User: Which surface of the target does this nanobody cover? The target is the class-mu 26 kDa glutathione S-transferase, isozyme 7, of Fasciola hepatica.

Target sequence: PAKLGYWKIRGLQQPVRLFLEYLGEEYEEHLYGRNDREKWLGDKFNMGLDLPNLPYYIDDKCKLTQSVAIMRYIADKHGMLGSTPEERARISMIEGAAMDLRIGFGLTCYNPKFEELKGDYLKGLPTTLKMWSDFLGDRQYLIGSSVSHVDFMVYEALDCIRYLAPQCLDDFPKLKEFKSRIEDLPKIKEYMKSERFIKWPLHSWTSPFGGGDAPPA

Starting nanobody: EVQLVESGGGLVQPGGSLTLSCAASGFTVRLFNMAWYRQAPGKKRELVAYIATDGSTSYMDSVKGRFTISRDNAKNSVYLQMNSLRAEDTAVYYCAKESLFSTNPRSEESYYWGQGTLVTVSS

Computed backbone of the complex, before any changes:
Amino acid sequence: PAKLGYWKIRGLQQPVRLFLEYLGEEYEEHLYGRNDREKWLGDKFNMGLDLPNLPYYIDDKCKLTQSVAIMRYIADKHGMLGSTPEERARISMIEGAAMDLRIGFGLTCYNPKFEELKGDYLKGLPTTLKMWSDFLGDRQYLIGSSVSHVDFMVYEALDCIRYLAPQCLDDFPKLKEFKSRIEDLPKIKEYMKSERFIKWPLHSWTSPFGGGDAPPA
Amino acid sequence: EVQLVESGGGLVQPGGSLTLSCAASGFTVRLFNMAWYRQAPGKKRELVAYIATDGSTSYMDSVKGRFTISRDNAKNSVYLQMNSLRAEDTAVYYCAKESLFSTNPRSEESYYWGQGTLVTVSS
């Protein structure tokens, strides 16, 4: 089975976990806990990774870092990256936009001045969500009628953002339905009830928002 | 690199049965919606049977109760069991993989196609 390495957080690996669970593929995890920084540093350059980092993915054919590269490798094994230049470009565009969505949230949350920046982030959020809602349109999934890896990237971003803005999807019923549709996929529903599922923290334990041991009360 | 190879067609008497097979490579069948289409001479291709990733199926009205679509995920293959065949079922039958980008399973543009296998129903 494939071996995943990452911190015991959601972060950039959560979409990879969701995608592997959806696919029903076996994987093992090496989870680095809050106090395992030196353990990771001891492993980092000793695992044969070309560009050492977390998250990593290792199978019998390759050793990868960079979460989007990992997602694309897994998708490619199943013929899920598109068949024409146009289809491949559209998937790549969605990957990039999905990363912008998650990273924009993350950078705000990580900032020591989070409480000062929060207002501006929340002001821009409806415009961003409208863009995604319009893009999704009447389709069941971001690409079309079939699940793809980018659905898990956007799902994860939306679920993390909801902790800061619980009502953010109220004006965007298509996105709300999309989020529920992902959660209702049988293997995803089962995974989210399992002991393997990591609900918190959203990213770094030291992040002003989304860190620590438990979601806000 | 997507390949769909149909087999099992041939000449059959009215009332007879055939099983069409579709061997797929270059993608994982269980992760895609799959279909059988057919095209009679001088006619447009028409959707015959459809199987979604969740296993649900649908059929054109004229074949309901007579045809069954199925798949074998271990063999990466799709099947069409055709019973009680009629002369009107004579056509080239195509296995089809629905594109990830499809929004309409009835549109020919939504599919990648095999080569087809001829079914002739004649006395």
């Amino acid at each position: 089975p494939a071996k995943l390495g990452y911190w015991k957080i959601r972060g950039l690996q959560q979409p990879v976990r969701l995608f592997l669970e959806y696919l029903g593929e076996e994987y093992e995890e090496h989870l680095y806990g809050r106090n395992d920084r030196e353990k990771w540093l001891g492993d980092k350059f000793n695992m044969g990774l070309d560009l050492p980092n977390l998250p990593y993915y290792i199978d019998d054919k390759c050793k990868l870092t960079q979460s989007v590269a990992i997602m694309r490798y897994i998708a490619d094994k199943h013929g899920m990256l598109g068949s024409t230049p146009e289809e491949r470009a559209r998937i790549s565009m969605i990957e990039g936009a999905a990363m912008d969505l998650r990273i924009g949230f993350g950078l705000t949350c990580y900032n020591p001045k989070f409480e000062e920046l929060k207002g501006d982030y929340l002001k821009g959020l409806p415009t961003t969500l409208k863009m995604w809602s319009d893009f999704l349109g009447d389709r069941q999934y971001l690409i079309g009628s079939s699940v793809s890896h980018v659905d898990f990237m956007v799902y994860e971003a939306l679920d993390c953002i909801r902790y800061l803005a619980p009502q953010c999807l109220d004006d965007f019923p298509k996105l709300k339905e999309f989020k529920s549709r992902i959660e209702d996929l049988p293997k995803i529903k089962e995974y989210m009830k399992s002991e393997r599922f990591i609900k918190w923290p959203l990213h770094s334990w030291t992040s002003p928002f989304g860190g620590g041991d438990a979601p806000p009360a | 690199e997507v390949q769909l190879v149909e087999s099992g067609g041939g000449l059959v008497q009215p009332g007879g049965s055939l099983t069409l097979s579709c061997a797929a490579s270059g993608f994982t069948v269980r992760l895609f919606n799959m279909a059988w289409y057919r095209q009679a001479p001088g006619k447009k291709r028409e959707l015959v049977a459809y199987i979604a990733t969740d296993g649900s199926t649908s059929y054109m009205d004229s074949v309901k109760g007579r045809f069954t679509i199925s798949r074998d995920n271990a063999k990466n293959s799709v099947y069409l069991q055709m019973n009680s065949l009629r002369a009107e079922d004579t056509a080239v039958y195509y296995c089809a993989k629905e594109s990830l980008f499809s929004t309409n399973p009835r549109s020919e543009e939504s599919y990648y196609w095999g080569q087809g296998t001829l079914v002739t129903v004649s006395s």

Expert: It covers a patch of helices and loops. CDR1 lies against target L23, H78 and M80, while CDR3 reaches the helix carrying E87 and I91 and the loop around R139 and S145. Numbering is sequential along each chain, not by an antibody scheme. All structures and outcomes here are computed rather than measured, with binding judged by a model's score for the interface. Each candidate is compared with the template, the best design so far.

User: What does G26L/T28L/R30Y do in CDR1?

Expert: G26 grazes target G79, T28 packs against and hydrogen-bonds to H78, and R30 bonds to the backbone of L23. The candidate is predicted to bind far more weakly, with no reliable pose. Losing polar anchors while adding bulk may be responsible.

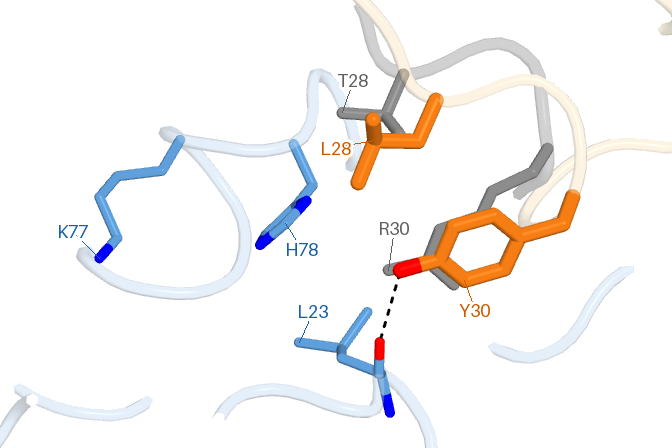
T28L/R30Y beside target L23, K77 and H78, with old side chains gray, new ones orange and target residues blue. Only one of the repeated predictions is pictured each time, with dashes for its possible hydrogen bonds; only those that persist from model to model count as bonds in the text.

User: And N104K in CDR3?

Expert: N104 has no lasting target contact, and the mutation is predicted to be harmless. Lysine finds no partner either. Contacts appear elsewhere, including binder N33 with target S146, but the template stays.

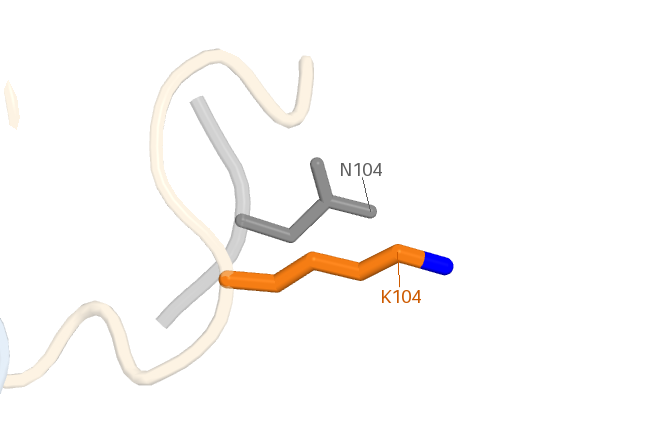
N104K, with no target residue near enough to draw.

User: What about S110R?

Expert: S110 in CDR3 does not engage the target. Predicted binding is about unchanged. Arginine forms a salt bridge with target E87, but binder Y112 loses its contacts with S83 and E87, and T28 its backbone bond to H78. These may cancel out.

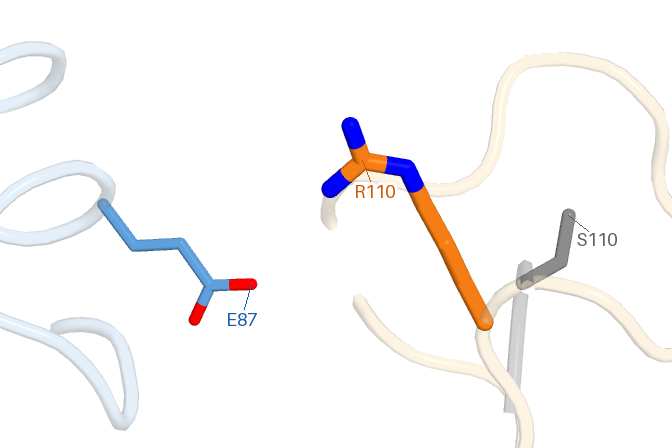
S110R beside target E87.

User: How does F27L/T28S/L100V fare?

Expert: F27 brushes target H78 and G79, T28 holds H78, and L100 in CDR3 rests on M80 while pairing backbones with G144. This candidate underperforms in silico and cannot be placed confidently. All three side chains shrink, which may loosen packing.

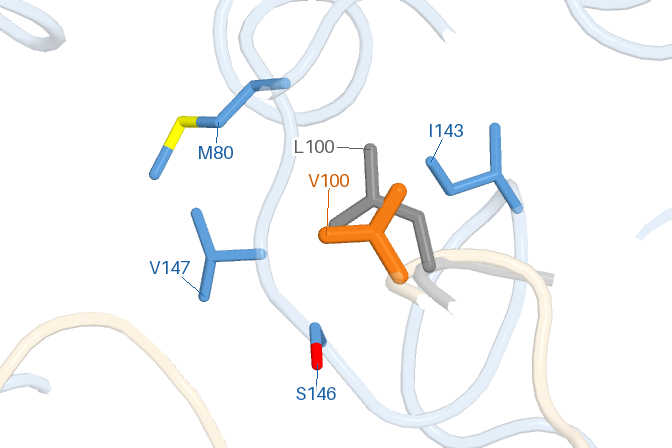
L100V among target M80, I143, S146 and V147.

User: And F32S/L100W/F101Y?

Expert: F32 and L100 both lean on target M80, and F101 nestles among E87, R90, I91 and I143. The combination is predicted to diminish binding sharply. No dependable pose emerges, so lost packing at M80 or crowding by the larger rings is only a guess.

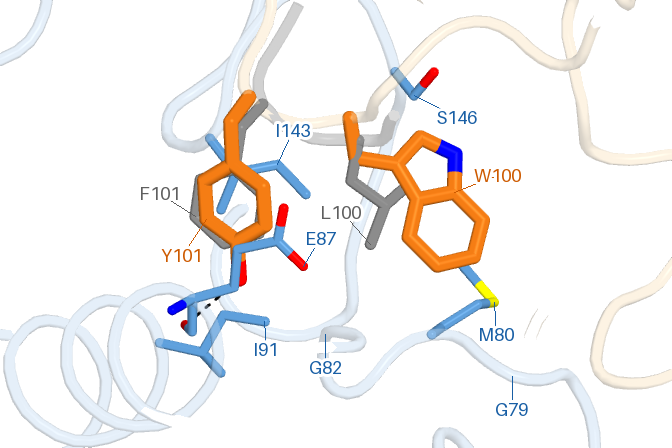
L100W/F101Y near target M80, E87, I91 and I143.

User: What happens with S102A/R106G/S107D?

Expert: Of these CDR3 residues, only S102 holds the target, through backbone hydrogen bonds with S145. The candidate ties by the score. Alanine keeps those bonds, suggesting that the hydroxyl is dispensable.

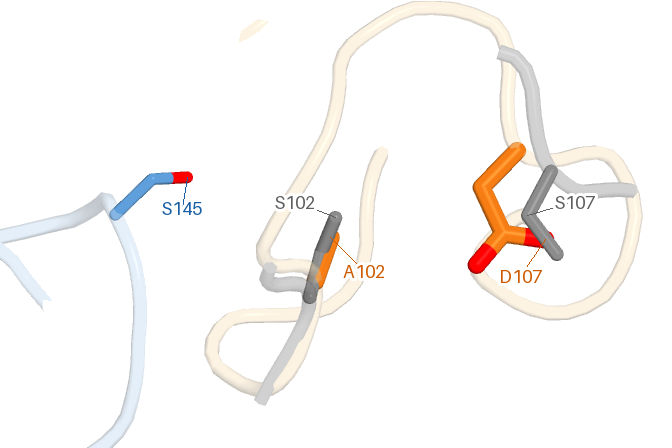
S102A/S107D with target S145.

User: What about T28H/L100M/F101Q?

Expert: T28 grips target H78, L100 covers M80, and F101 lies against I91 and I143. The result is far inferior by the score, with no trustworthy pose. Polar glutamine probably suits those isoleucines poorly, though its effect is not isolated.

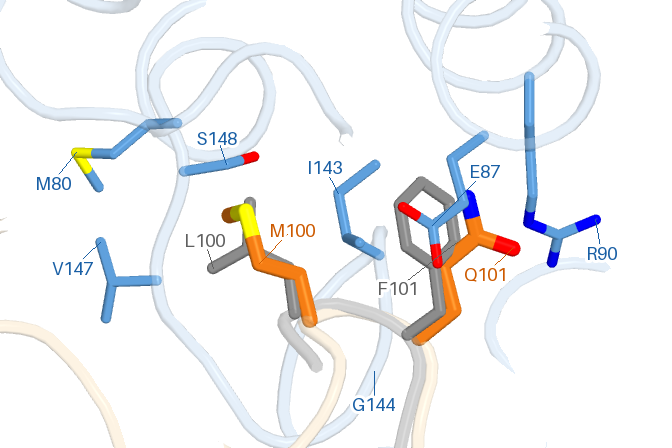
L100M/F101Q near target M80, E87, R90 and I143.

User: And L100P/N104K/P105S?

Expert: L100 contacts target M80 and G144, while the other two lack steady partners. This candidate is predicted to bind more tightly and becomes the template. P100 sits against target I143 and makes a backbone bond with S145, and binder F101 adds packing with G82. Proline may stiffen the loop, but the gain belongs to the set, and N104K alone is neutral.

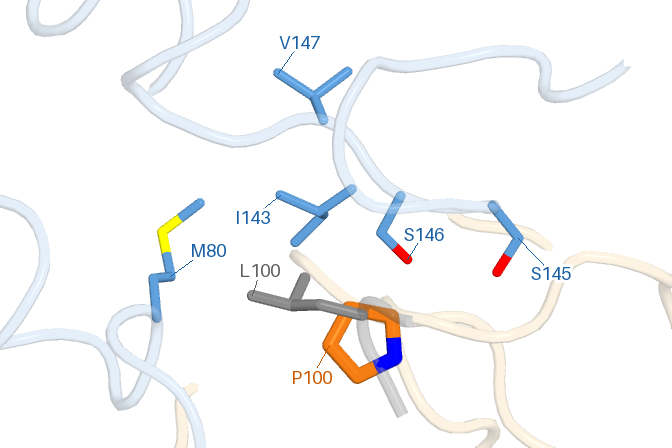
L100P beside target M80, I143, S145 and S146.

User: What does Y112T do?

Expert: Y112 in CDR3 rests against target S83. The mutation is predicted to be slightly helpful and is carried forward. Threonine makes no stable contact, and binder E98 loses its hydrogen bond to target S145, so the contacts do not explain the gain.

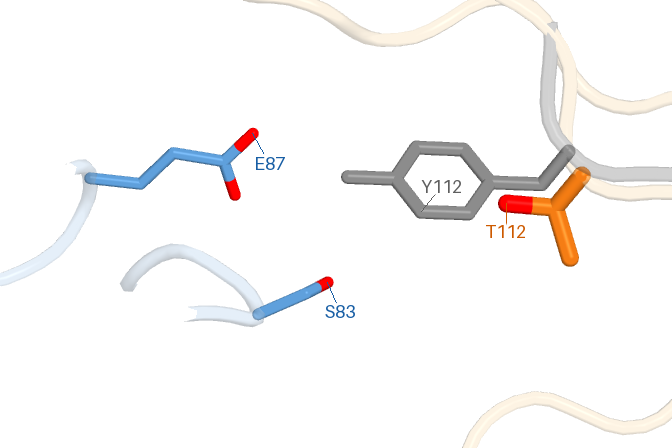
Y112T near target S83 and E87.

User: How about P100L/T103V/S107D?

Expert: P100 engages target I143 and S145, T103 leans on R139, and S107 is free. Predicted binding hardly moves, so the template stands. Leucine loses the backbone bond but touches target M80, I143 and S146, and valine still meets R139. Broader packing may compensate, so proline does not seem essential.

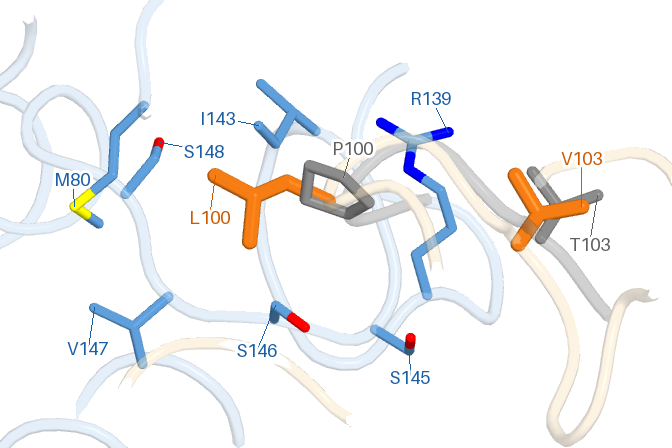
P100L/T103V with target M80, R139, I143 and S146.

User: And F27S/N33L/P100S?

Expert: F27 skims target H78 and G79, N33 skims S145 and S146, and P100 holds I143 and S145. Together the mutations are predicted to be very harmful, leaving the pose uncertain. Serine may offer too little nonpolar surface at 100, or CDR1 may lose its shape.

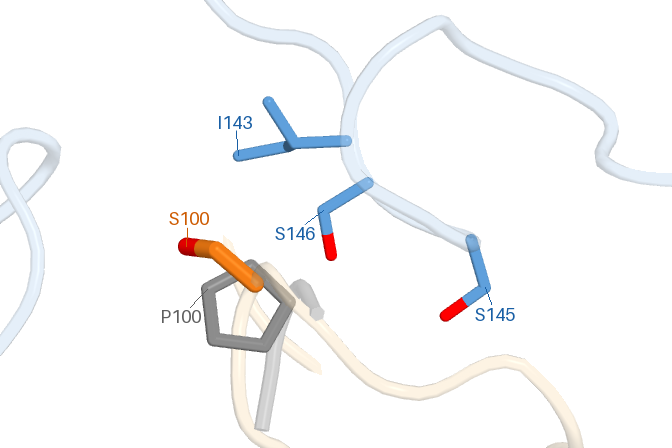
P100S beside target I143, S145 and S146.

User: What about R30M?

Expert: R30 hydrogen-bonds to the backbone of target L23. The mutation is predicted to diminish binding. Methionine finds no steady contact, and an extra bond from binder S102 to target S145 does not make up for it. Position 30 probably needs a hydrogen-bond donor.

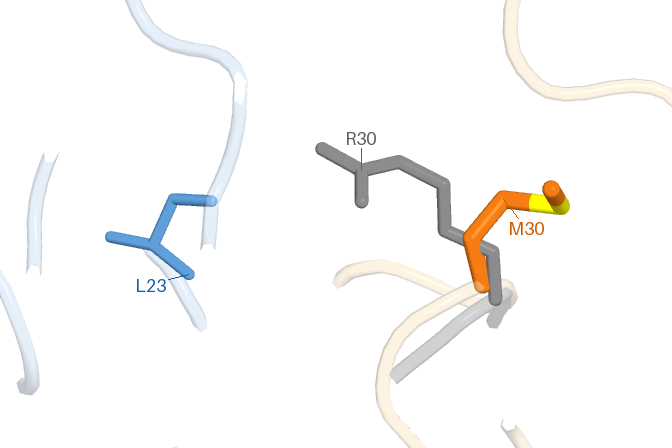
R30M beside target L23.

User: How does T28S/L31H/F101L do?

Expert: T28 holds target H78, L31 lies against Y22, L23 and H78, and F101 fits among G82, E87, I91 and I143. The candidate underperforms badly in silico, without a credible pose. Nonpolar packing may suffer in both loops at once.

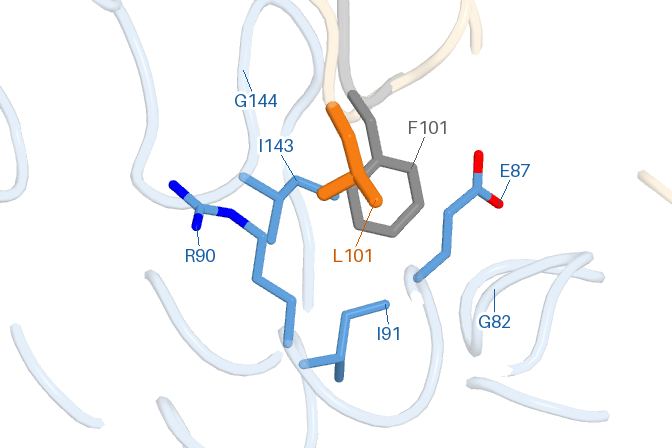
F101L among target G82, E87, I91 and I143.

User: And T103E?

Expert: T103 rests against target R139. The swap is neutral by the score and is not kept. Glutamate retains the packing and adds a salt bridge to R139, whose benefit may be offset by the cost of shedding water.

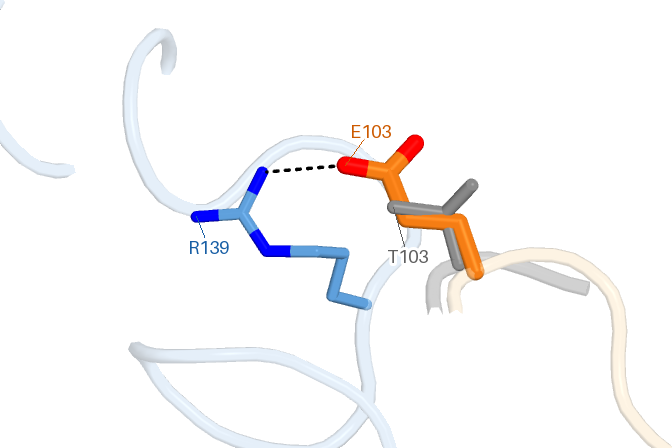
T103E beside target R139.

User: What does S102T/E109K/S110R do?

Expert: S102 pairs backbones with target S145, while E109 and S110 have no firm contacts. The trio is predicted to boost binding and becomes the template. The T102 backbone now bonds to target R139 and I143, and the residue packs against G144. Binder P100 gains S146, T103 loses its packing with R139, R110 only grazes E87, and K109 stays free. CDR3 may sit better along the target loop, though no single mutation can be credited.

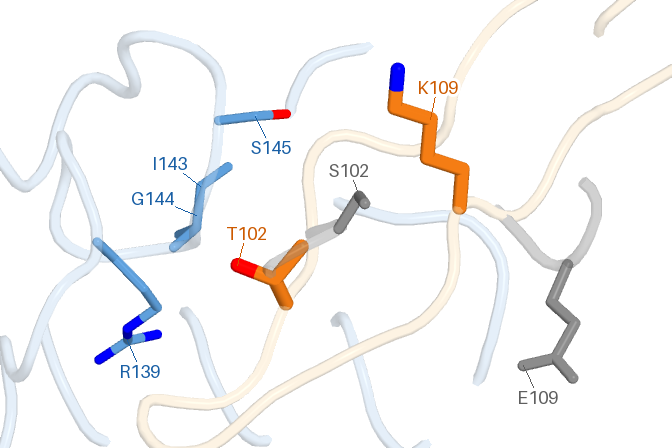
S102T/E109K with target R139, I143, G144 and S145.

User: And T53S/T102A/T103V?

Expert: T53 in CDR2 brushes target S146, T102 holds R139, I143 and G144, and T103 lightly meets R90 and R139. The candidate performs about equally in silico and is not adopted. Alanine loses the G144 packing but keeps the backbone bonds, which probably matter more. Binder K104 also reaches target D134 and G137, while P100 leaves S146.

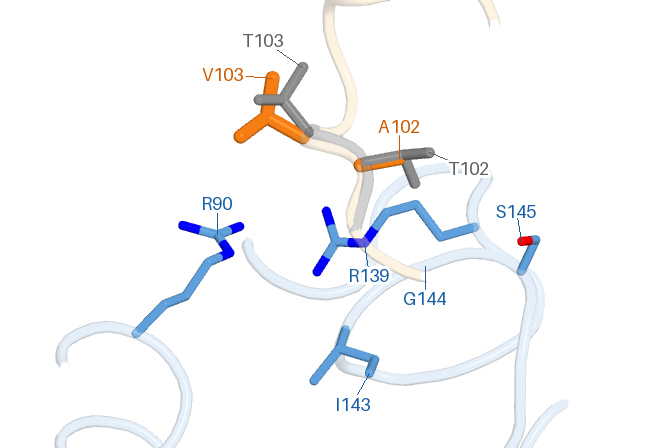
T102A/T103V near target R90, R139, I143 and G144.

User: Which design is best overall?

Expert: The one carrying L100P/S102T/N104K/P105S/E109K/S110R/Y112T, all in CDR3. It is predicted to bind far more tightly than the start, with moderate confidence in the modelled interface.

Its sequence: EVQLVESGGGLVQPGGSLTLSCAASGFTVRLFNMAWYRQAPGKKRELVAYIATDGSTSYMDSVKGRFTISRDNAKNSVYLQMNSLRAEDTAVYYCAKESPFTTKSRSEKRYTWGQGTLVTVSS

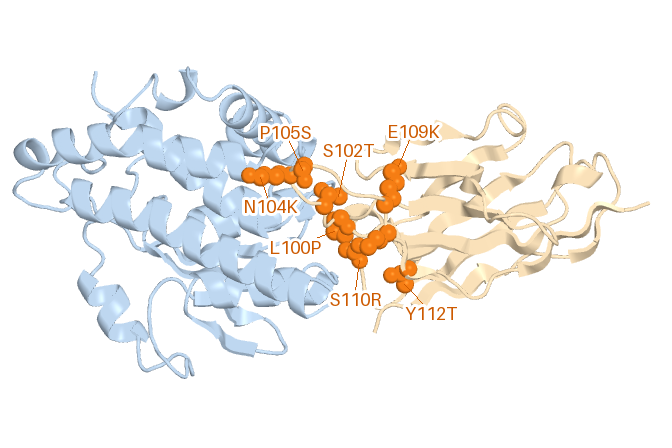
The final complex, with the target pale blue, the binder pale orange and mutated side chains as orange spheres.

User: What does this target want from a binder?

Expert: In CDR1, the predictions favor keeping T28 bonded to target H78, R30 donating a hydrogen bond to the L23 backbone, and nonpolar L31 and F32 over Y22, L23 and M80. In CDR3, they favor proline or leucine at 100, phenylalanine at 101 against target I91 and I143, and a small residue at 102 whose backbone pairs with the target loop.

They disfavor removing the donor at 30 or changing several anchors together, though the evidence for 28, 31, 32 and 101 comes only from combined mutations. Binder positions 103, 104 and 110 look tolerant, but simply adding a salt bridge to target E87 or R139 brings no predicted gain.